Designing a nanobody against a DUF1579 domain-containing protein

The binder covers a surface of the target, a DUF1579 domain-containing protein, made of beta strands and their adjoining loops. The strands offer leucine and methionine side chains among several arginines, while the loops are rich in polar and acidic residues.

Target sequence: MKKILTIFAVLNLAIIPQSQASLADKIAEAEAEWIVGIWEGDIDGNKVILTYWWAIKDHVLASHFKSNDTETYSLISLNAETDEVEQTGYDNKGRKQTGSWGPKDDMPMLTLTRKDDSGNTNSMGVAFRRIDQNNIELQIYRVDADGTVADFSEFSMEMKRAKGKKI

The binder is a nanobody of 119 residues, whose framework carries the binding loops CDR1, CDR2 and CDR3.

Starting sequence: EVQLVESGGGVVQPGGSLRLSCAASGSTFSNSLMAWYRQAPGKQRELVALIDFLDNTVSADSVKGRFTISRVNAKDTVYLQMNSLRPEDTALYYCYMLDLNPSSDSDYWGQGTLVTVSS

Folding the sequences together gives this model.
């Protein structure tokens, strides 16, 4: 009885995935908890809104991007098998968007990808630079197929935290 | 080297429609951000609409509901459908491309196509 219980306890520990980490743990490790909230910016005076919130506490972050004619809802989760933070979203025409999160220096960066008709992988990096508690800068980077990020951003946009409106 | 060739401009009465086209050559068009800008005489150039490689779009509030940007990667072409045209839409319209391919460090501008809206 004790010998069988000991073997069963060891087998259960060996079967438990090493990744007990949550998405919240990954965000805390990256010191990126500040990303949660409503961010307003503009492109040449044209308003855009980017919102992050917990859809499922600690495990699933949701995002919403809105311009005056495009809207995308996404879910962000930790893939326990690959240890990658993955993002999948759909826009206002039902088109799928996929990406993954990783670091660019000290910034969290979303790399968005899509294969073209020739099978080439097209990629773009969106890095989030914290200016202060209420101000960030989004930076757009070229990213090659092996994940190498260009040294300089091609475009940047300041965003301000909106007041604490309910989602 | 990338070249952008705009077409479809012209003279139209208020309430009319035009479709602008911009054909790109010399790059992988599918991995780009495309935009239309306009500049009226004596004014600064302004964004009209932009479309990225995922087809996310941003349009100026002044044209929302009237203008639509689209792209057809198989034709290396971006379009601007302009409906319910107004005199204040009179401007030179420029195509813009930001090439996101890792081997490119360049953005590109077309020479422009003139749109005149008058009675």
């Amino acid at each position: 009885m004790k010998k069988i219980l000991t073997i069963f306890a060891v087998l259960n520990l060996a079967i438990i995935p090493q990744s007990q980490a949550s998405l919240a743990d990954k965000i805390a490790e990256a010191e990126a908890e500040w990303i949660v909230g409503i961010w307003e910016g503009d492109i040449d005076g044209n308003k855009v809104i980017l919102t992050y919130w917990w859809a499922i506490k600690d495990h699933v972050l949701a995002s919403h991007f809105k311009s005056n004619d495009t809207e995308t809802y996404s879910l962000i989760s930790l893939n326990a098998e690959t240890d990658e933070v993955e993002q999948t979203g759909y826009d206002n025409k039902g088109r799928k968007q996929t990406g993954s999160w990783g670091p660019k220096d000290d910034m969290p960066m979303l790399t968005l990808t899509r294969k073209d008709d020739s099978g080439n992988t097209n990629s773009m990096g969106v890095a989030f630079r914290r200016i202060d508690q209420n101000n960030i800068e989004l930076q757009i980077y070229r990213v090659d197929a092996d994940g190498t990020v260009a040294d300089f951003s091609e475009f940047s946009m300041e965003m301000k935290r909106a007041k604490g409106k309910k989602i | 080297e990338v070249q952008l060739v705009e077409s479809g401009g012209g003279v139209v009465q208020p309430g009319g429609s035009l479709r602008l086209s911009c054909a790109a050559s010399g790059s992988t068009f599918s991995n780009s951000l495309m935009a239309w800008y306009r500049q009226a005489p004596g004014k600064q150039r302004e964004l009209v609409a932009l479309i990225d490689f995922l087809d996310n779009t941003v349009s100026a509030d002044s044209v929302k509901g009237r203008f639509t940007i689209s792209r057809v990667n198989a034709k290396d072409t971006v379009y601007l459908q302009m409906n319910s045209l107004r005199p204040e839409d009179t401007a030179l319209y420029y195509c813009y491309m930001l090439d996101l391919n890792p081997s490119s460090d360049s953005d590109y501008w077309g020479q422009g196509t003139l749109v005149t809206v008058s009675s």

Numbering runs sequentially along each chain and follows no antibody scheme. At the start, the binder's CDR1 touches target Asp116 and Asn122, CDR2 stretches from the strands around target Leu112 and Met124 to the loop around target Asp69, and CDR3 lies beside target Arg142. All structures and binding effects here come from computation, and only experiments could confirm them. Each design is made from the running best, initially the starting sequence, and compared with it.

Design 1. On this prediction, S30G+L54Y would make binding far weaker. In the running best, binder Ser30 hydrogen-bonds to target Asp116 and Asn122, and binder Leu54 rests against target Gln97, Leu112 and Arg114. The variant cannot be placed reliably on the target, so its contacts are unknown. Glycine removes a hydroxyl and tyrosine adds a bulky ring, and either could be responsible.

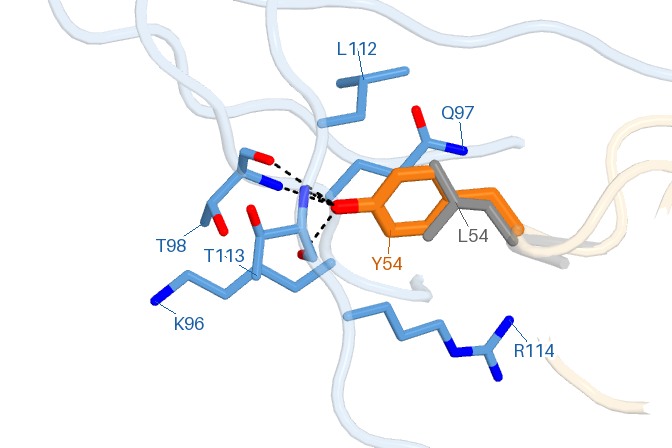
The L54Y edit near target Gln97, Leu112 and Arg114, with the old side chain in gray, the new one in orange and target residues in blue. Here and below, any dashes link polar atoms that lie close in one sampled model; the discussion ignores those that don't recur across predictions.

Design 2. Predicted binding after L54R+S104G is much worse than that of the running best, and again no dependable arrangement of the complex emerges. Arginine at binder position 54 would bring a positive charge close to target Arg114, where leucine provides neutral packing. Binder Ser104 bonds to target Arg142 through its backbone, which glycine could also do, although it might loosen CDR3.

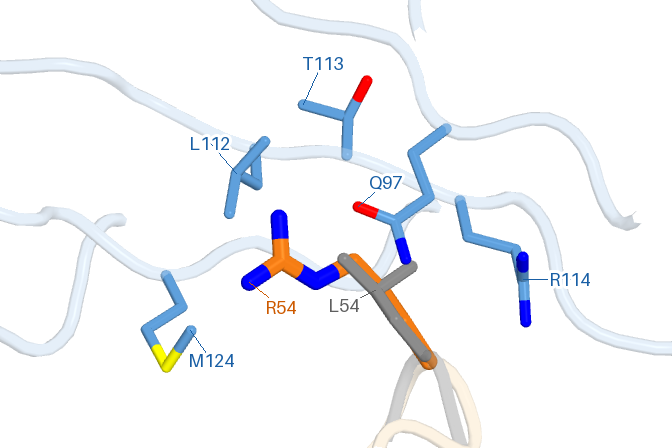
The L54R edit, overlaid on the earlier design's pose, near target Gln97, Leu112 and Arg114.

Design 3. Think of T57S+N101D as a predicted upgrade to binding, with both edits carried forward. Binder Ser57 keeps the backbone hydrogen bonds to target Ser67 and Thr70 and the bond to Asp69, but gives up threonine's packing against Asp69 and its side-chain bond to Thr70. Binder Asp101 retains the backbone bond to target Arg142, while neighbouring Pro102 gains contact with target Arg142 and Val143. A closer fit of CDR3 may help, but other contacts disappear, so the cause is unclear.

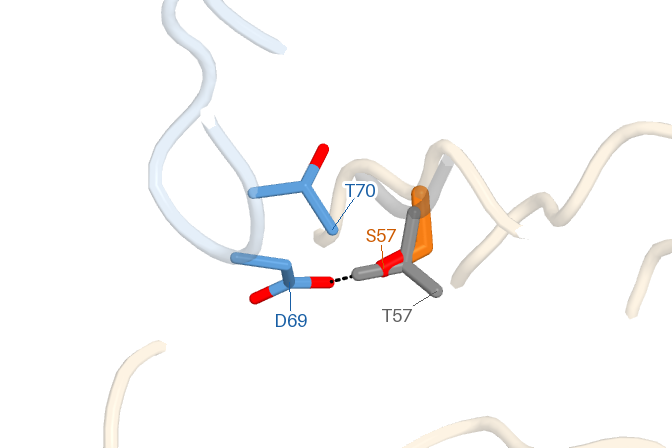
The T57S edit beside target Asp69 and Thr70.

Design 4. The pair D55E+P102L is expected to make the binder bind the target better, and this design becomes the running best. Binder Glu55 keeps aspartate's salt bridge to target Arg95 but loses the one to Arg114. Binder Leu102, like proline, lies against target Arg142 and Asp144, and it trades target Val143 for Ala150. Elsewhere, the binder's framework gains contacts with target Asp44 and Asn46, and binder Asp52 meets target Met124. Leucine's longer nonpolar reach may suit this target loop, though neither edit is tested alone.

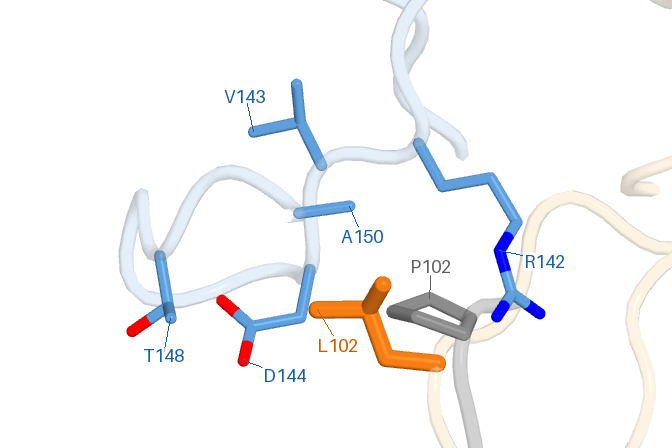
The P102L edit with target Arg142, Val143, Asp144 and Ala150.

Design 5. When S30R+S57T+L100D is introduced into the running best, modelled binding declines sharply. Binder Arg30 finds no lasting partner where serine bonds to target Asp116 and Asn122. Binder Asp100 loses leucine's packing against target Met124 and only grazes target Glu154, and a carboxylate is probably a poor neighbour for both. Binder Thr57 regains contact with target Asp69, but the nanobody as a whole shifts position.

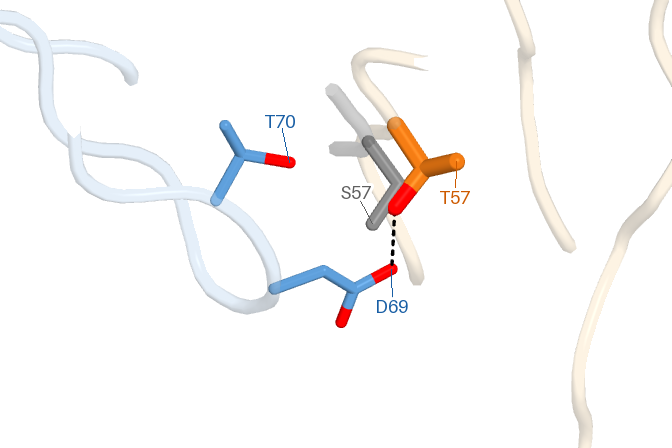
The S57T edit next to target Asp69 and Thr70.

Design 6. By this prediction, E55S+Y96H+D101E would weaken binding greatly. Binder Ser55 offers target Arg95 only a backbone hydrogen bond in place of glutamate's packing and salt bridge. Binder Glu101 loses the backbone bond to target Arg142, despite having the same charge as aspartate. Binder position 96 has no persistent target contact before or after, so any effect there is probably indirect. The looser hold on the target's arginines is a plausible cause.

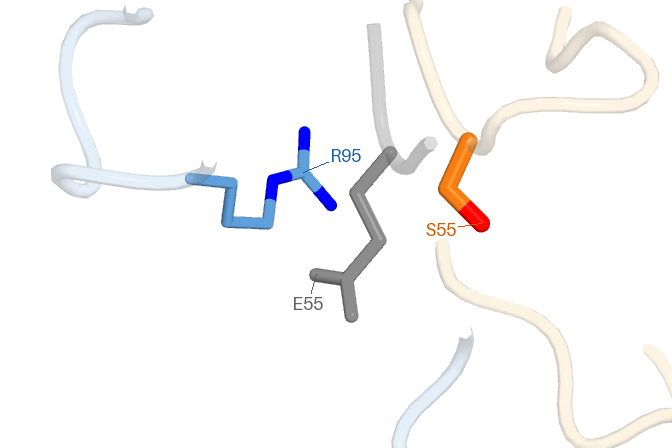
The E55S edit beside target Arg95.

Design 7. After N31Q+D52Y, computed binding is far worse than that of the running best. Binder Asn31 sits against target Asn122 and binder Asp52 against target Met124, but the variant yields no trustworthy model of the complex. Both replacements are larger, tyrosine especially, and may crowd the place where CDR1 and CDR2 meet the same target strand.

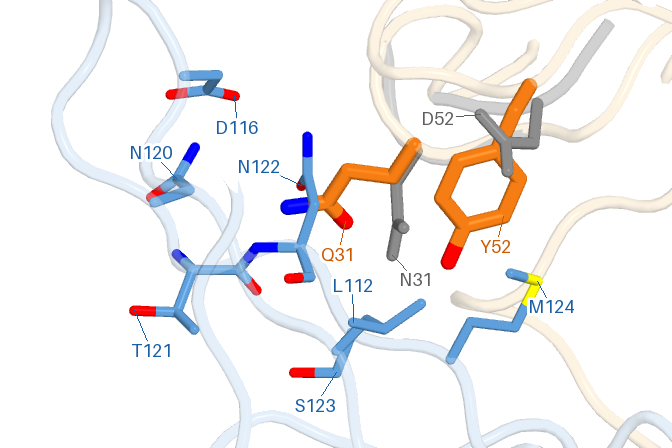
The D52Y and N31Q edits, overlaid on the earlier design's pose, near target Asn122, Ser123 and Met124.

Design 8. Think of F53L+L98S as a large downgrade to predicted binding. Binder Phe53 spreads across target Leu112, Thr113 and Arg114 on one strand and Asn122, Ser123 and Met124 on another. Leucine keeps only the contact with target Asn122. In CDR3, Ser98 merely brushes target Glu154, against which Leu98 packs, and the binder moves on the target. A flat aromatic ring probably covers these strands better than a branched side chain, although L98S may share the blame.

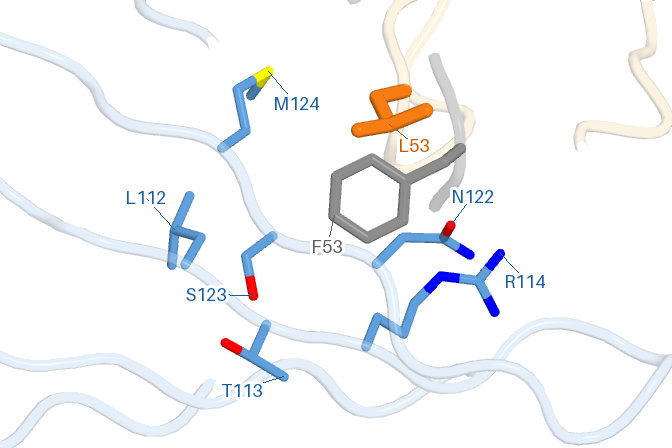
The F53L edit with target Leu112, Arg114, Asn122 and Met124.

Design 9. The combination S57T+L98I+L102I is predicted to make the binder bind much worse. Binder Thr57 adds contact with target Asp69, binder Ile98 still meets target Glu154, and binder Ile102 keeps target Asp144 and Ala150 while losing Arg142. In the framework, binder Leu47 loses its backbone bonds to target Asp44 and Asn46. All the new side chains branch close to the backbone and might restrict it, but the modest local changes do not readily explain so large a drop.

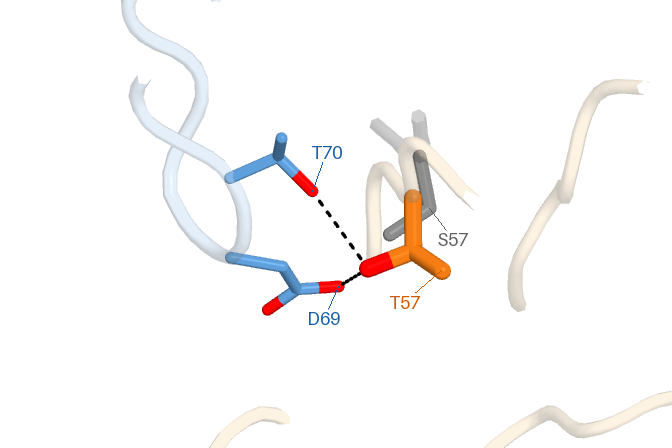
The S57T edit alongside target Asp69 and Thr70.

Design 10. When F53T+E55M+D99W enters the running best, predicted binding declines. Binder Thr53 replaces the ring's broad packing with a hydrogen bond to the backbone of target Ser123. Uncharged binder Met55 cannot form a salt bridge and holds target Arg95 only through its backbone. Binder position 99 exchanges a glancing contact with target Arg142 for one with Glu154. The binder settles differently, plausibly because CDR2 loses both nonpolar coverage and a charge pair.

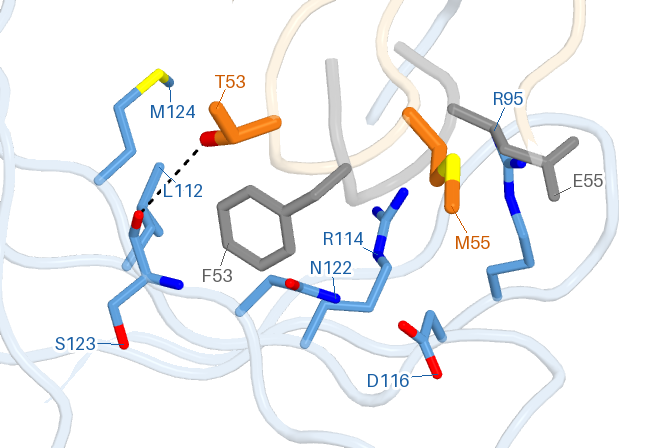
The F53T and E55M edits with target Arg95, Leu112, Ser123 and Met124.

Design 11. On this prediction, S30R+F53H+D105Y would leave binding far weaker, with no reliable placement from which to read contacts. Histidine is smaller and more polar than binder Phe53, so it may suit target Leu112 and Met124 less well despite its ring. Arginine may be too long for the place of binder Ser30 beside target Asp116 and Asn122. Binder Asp105 has only marginal contact with target Arg142, but its replacement could also matter.

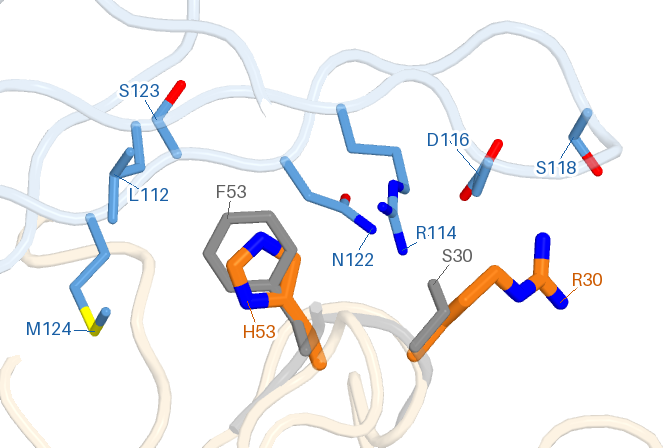
The F53H and S30R edits, overlaid on the earlier design's pose, near target Leu112, Asp116, Asn122 and Met124.

Design 12. Binding after S30K+L102I is computed to be worse than that of the running best. Binder Lys30 lies against target Asp116 and forms a salt bridge with target Asp117, at the cost of serine's hydrogen bonds. Binder Ile102 keeps leucine's partners and adds target Val143, Thr148 and Val149. However, binder Asp52 loses target Met124 and binder Phe53 loses target Leu112. Gains at the edited positions may be outweighed by a poorer fit of CDR2.

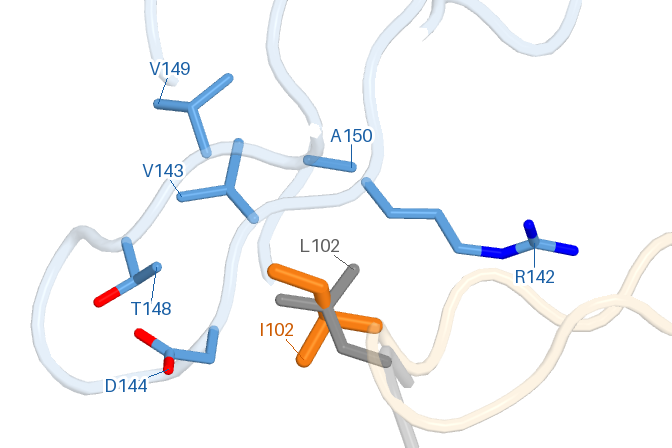
The L102I edit with target Arg142, Val143, Asp144, Thr148, Val149 and Ala150.

Design 13. Think of D99T+S106A+D107V as an upgrade to modelled binding, and all three edits join the running best. Where binder Asp99 hardly reaches target Arg142, Thr99 hydrogen-bonds to it through both backbone and side chain. Binder Ala106 stays against Arg142 and swaps serine's hydrogen bond to target Glu154 for packing, while binder Val107 newly skims Glu154. Binder Leu100 also gains a backbone-to-backbone bond with target Val143. Removing negative charges near target Glu154 may let CDR3 settle closer, though the edits cannot be credited separately.

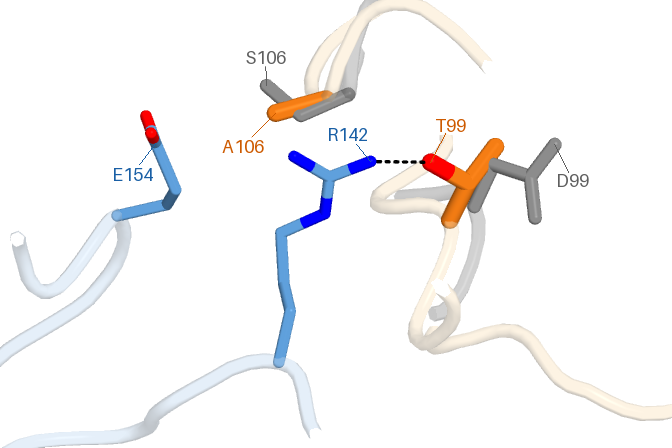
The S106A and D99T edits with target Arg142 and Glu154.

Design 14. The set S57L+L100Y+L102V is expected to make the binder bind far worse, and its position on the target becomes uncertain. Leucine at binder position 57 removes the hydroxyl that bonds to target Thr70 and would set a greasy group against a polar loop. The other edits may disturb the fit of binder Leu100 against target Met124 and of binder Leu102 against target Arg142, Asp144, Thr148 and Ala150.

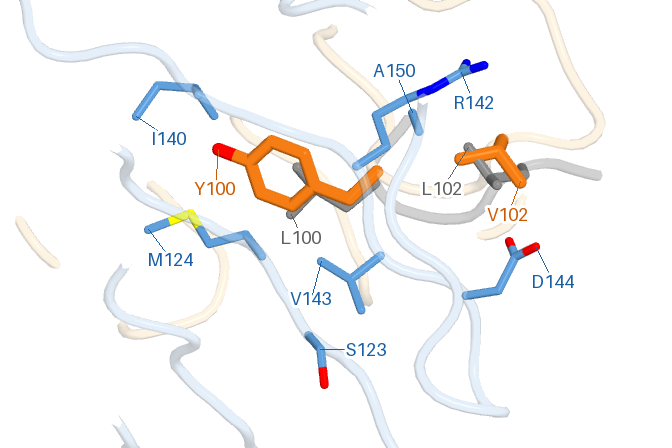
The L102V and L100Y edits, overlaid on the earlier design's pose, near target Met124, Arg142, Asp144 and Ala150.

Design 15. With E55G+L102P introduced into the running best, computed binding declines. Binder Gly55 has only a backbone hydrogen bond to target Arg95, with no side chain for packing or a salt bridge. Binder Pro102 picks up target Val143 but loses Thr148 and the backbone bond to Asp144, consistent with proline's lack of an amide hydrogen. These losses seem to outweigh the relief of a like-charge approach between binder Asp101 and target Asp144.

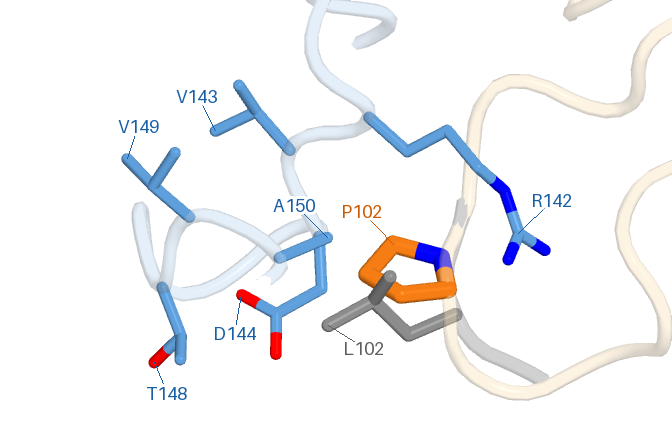
The L102P edit with target Arg142, Val143, Asp144, Thr148 and Ala150.

Design 16. According to the prediction, S30T+L100Y would make binding much weaker. Binder Thr30 loses serine's hydrogen bond to target Asn122 and makes only faint contact with it and with target Asp116. Binder Tyr100 preserves leucine's contacts with target Met124 and Val143 and adds Ile140, while binder Glu46 parts from target Asp44. Extra bulk may be hard to accommodate at either edited site, but the contacts do not account for the size of the loss.

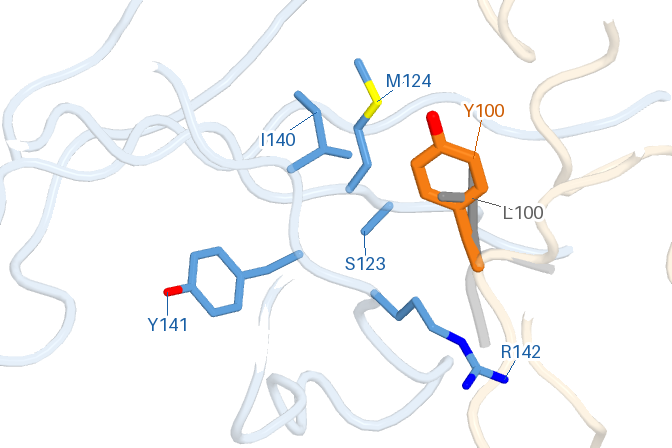
The L100Y edit with target Met124, Ile140 and Arg142.

Design 17. Predicted binding after F53Y+S59T is far worse than that of the running best, and no convincing bound arrangement is found. Tyrosine adds a hydroxyl to binder Phe53, whose site by target Leu112 and Met124 may lack room or a partner for it. Threonine adds a methyl to binder Ser59, which hydrogen-bonds to target Asn46, Asn68 and Asp69, largely through its backbone. Either small addition could upset a close fit.

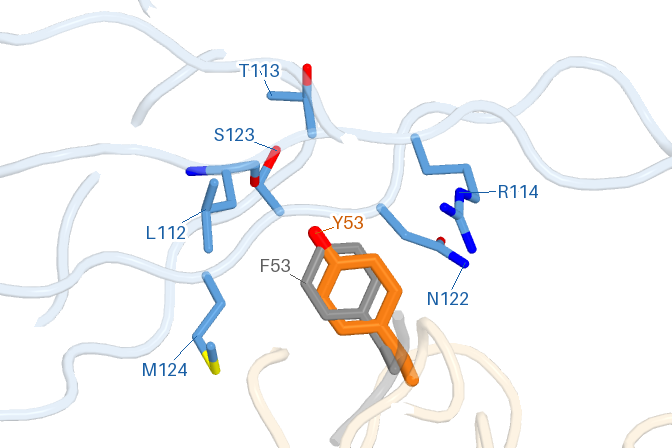
The F53Y edit, overlaid on the earlier design's pose, near target Leu112, Thr113, Asn122 and Met124.

The best design overall is design 13, which carries D55E+T57S+D99T+N101D+P102L+S106A+D107V. It is predicted to bind far better than the starting nanobody, and its interface is modelled with confidence.

Final sequence: EVQLVESGGGVVQPGGSLRLSCAASGSTFSNSLMAWYRQAPGKQRELVALIDFLENSVSADSVKGRFTISRVNAKDTVYLQMNSLRPEDTALYYCYMLTLDLSSDAVYWGQGTLVTVSS

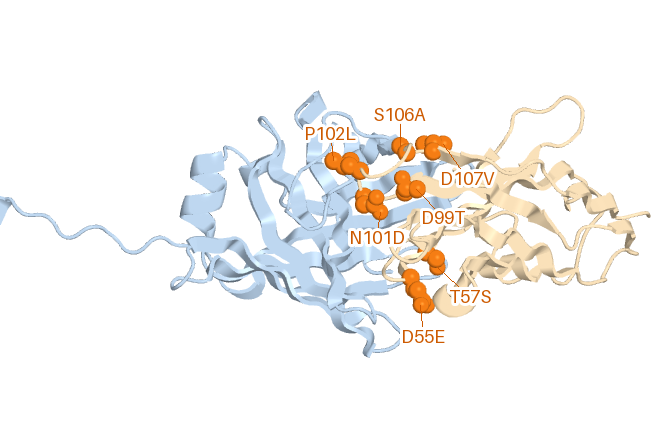
The whole final complex, with the target in pale blue, the binder in pale orange and side chains that differ from the start as orange spheres.

What this target wants has to be inferred from edits made in groups. In the binder's CDR2, the predictions favor Phe53 and Leu54 as nonpolar cover for the strands around target Leu112 and Met124. They favor an acidic side chain at binder position 55 to pair with target Arg95, and small serines at binder positions 57 and 59, where the backbone bonds to the target loop from Ser67 to Thr70. In CDR1, they favor keeping Ser30 and Asn31 beside target Asn122.

In CDR3, the predictions favor leucines at 98, 100 and 102 for packing, Thr99 and Asp101 for hydrogen bonds to target Arg142, and nonpolar Ala106 and Val107 near target Glu154. The binder's unedited framework completes the modelled interface, with Leu47 against target Ile43, Asp44 and Asn46, and Asp61 paired with target Lys47.

The predictions disfavor designs that replace binder Phe53 or Ser30, even with close relatives, that remove the negative charge at position 55, that put a charge at 54 or 100, or that add bulk at 52, 54, 57 or 100. They favor side chains that improve the local fit while leaving CDR2, CDR3 and the framework seated on the target together.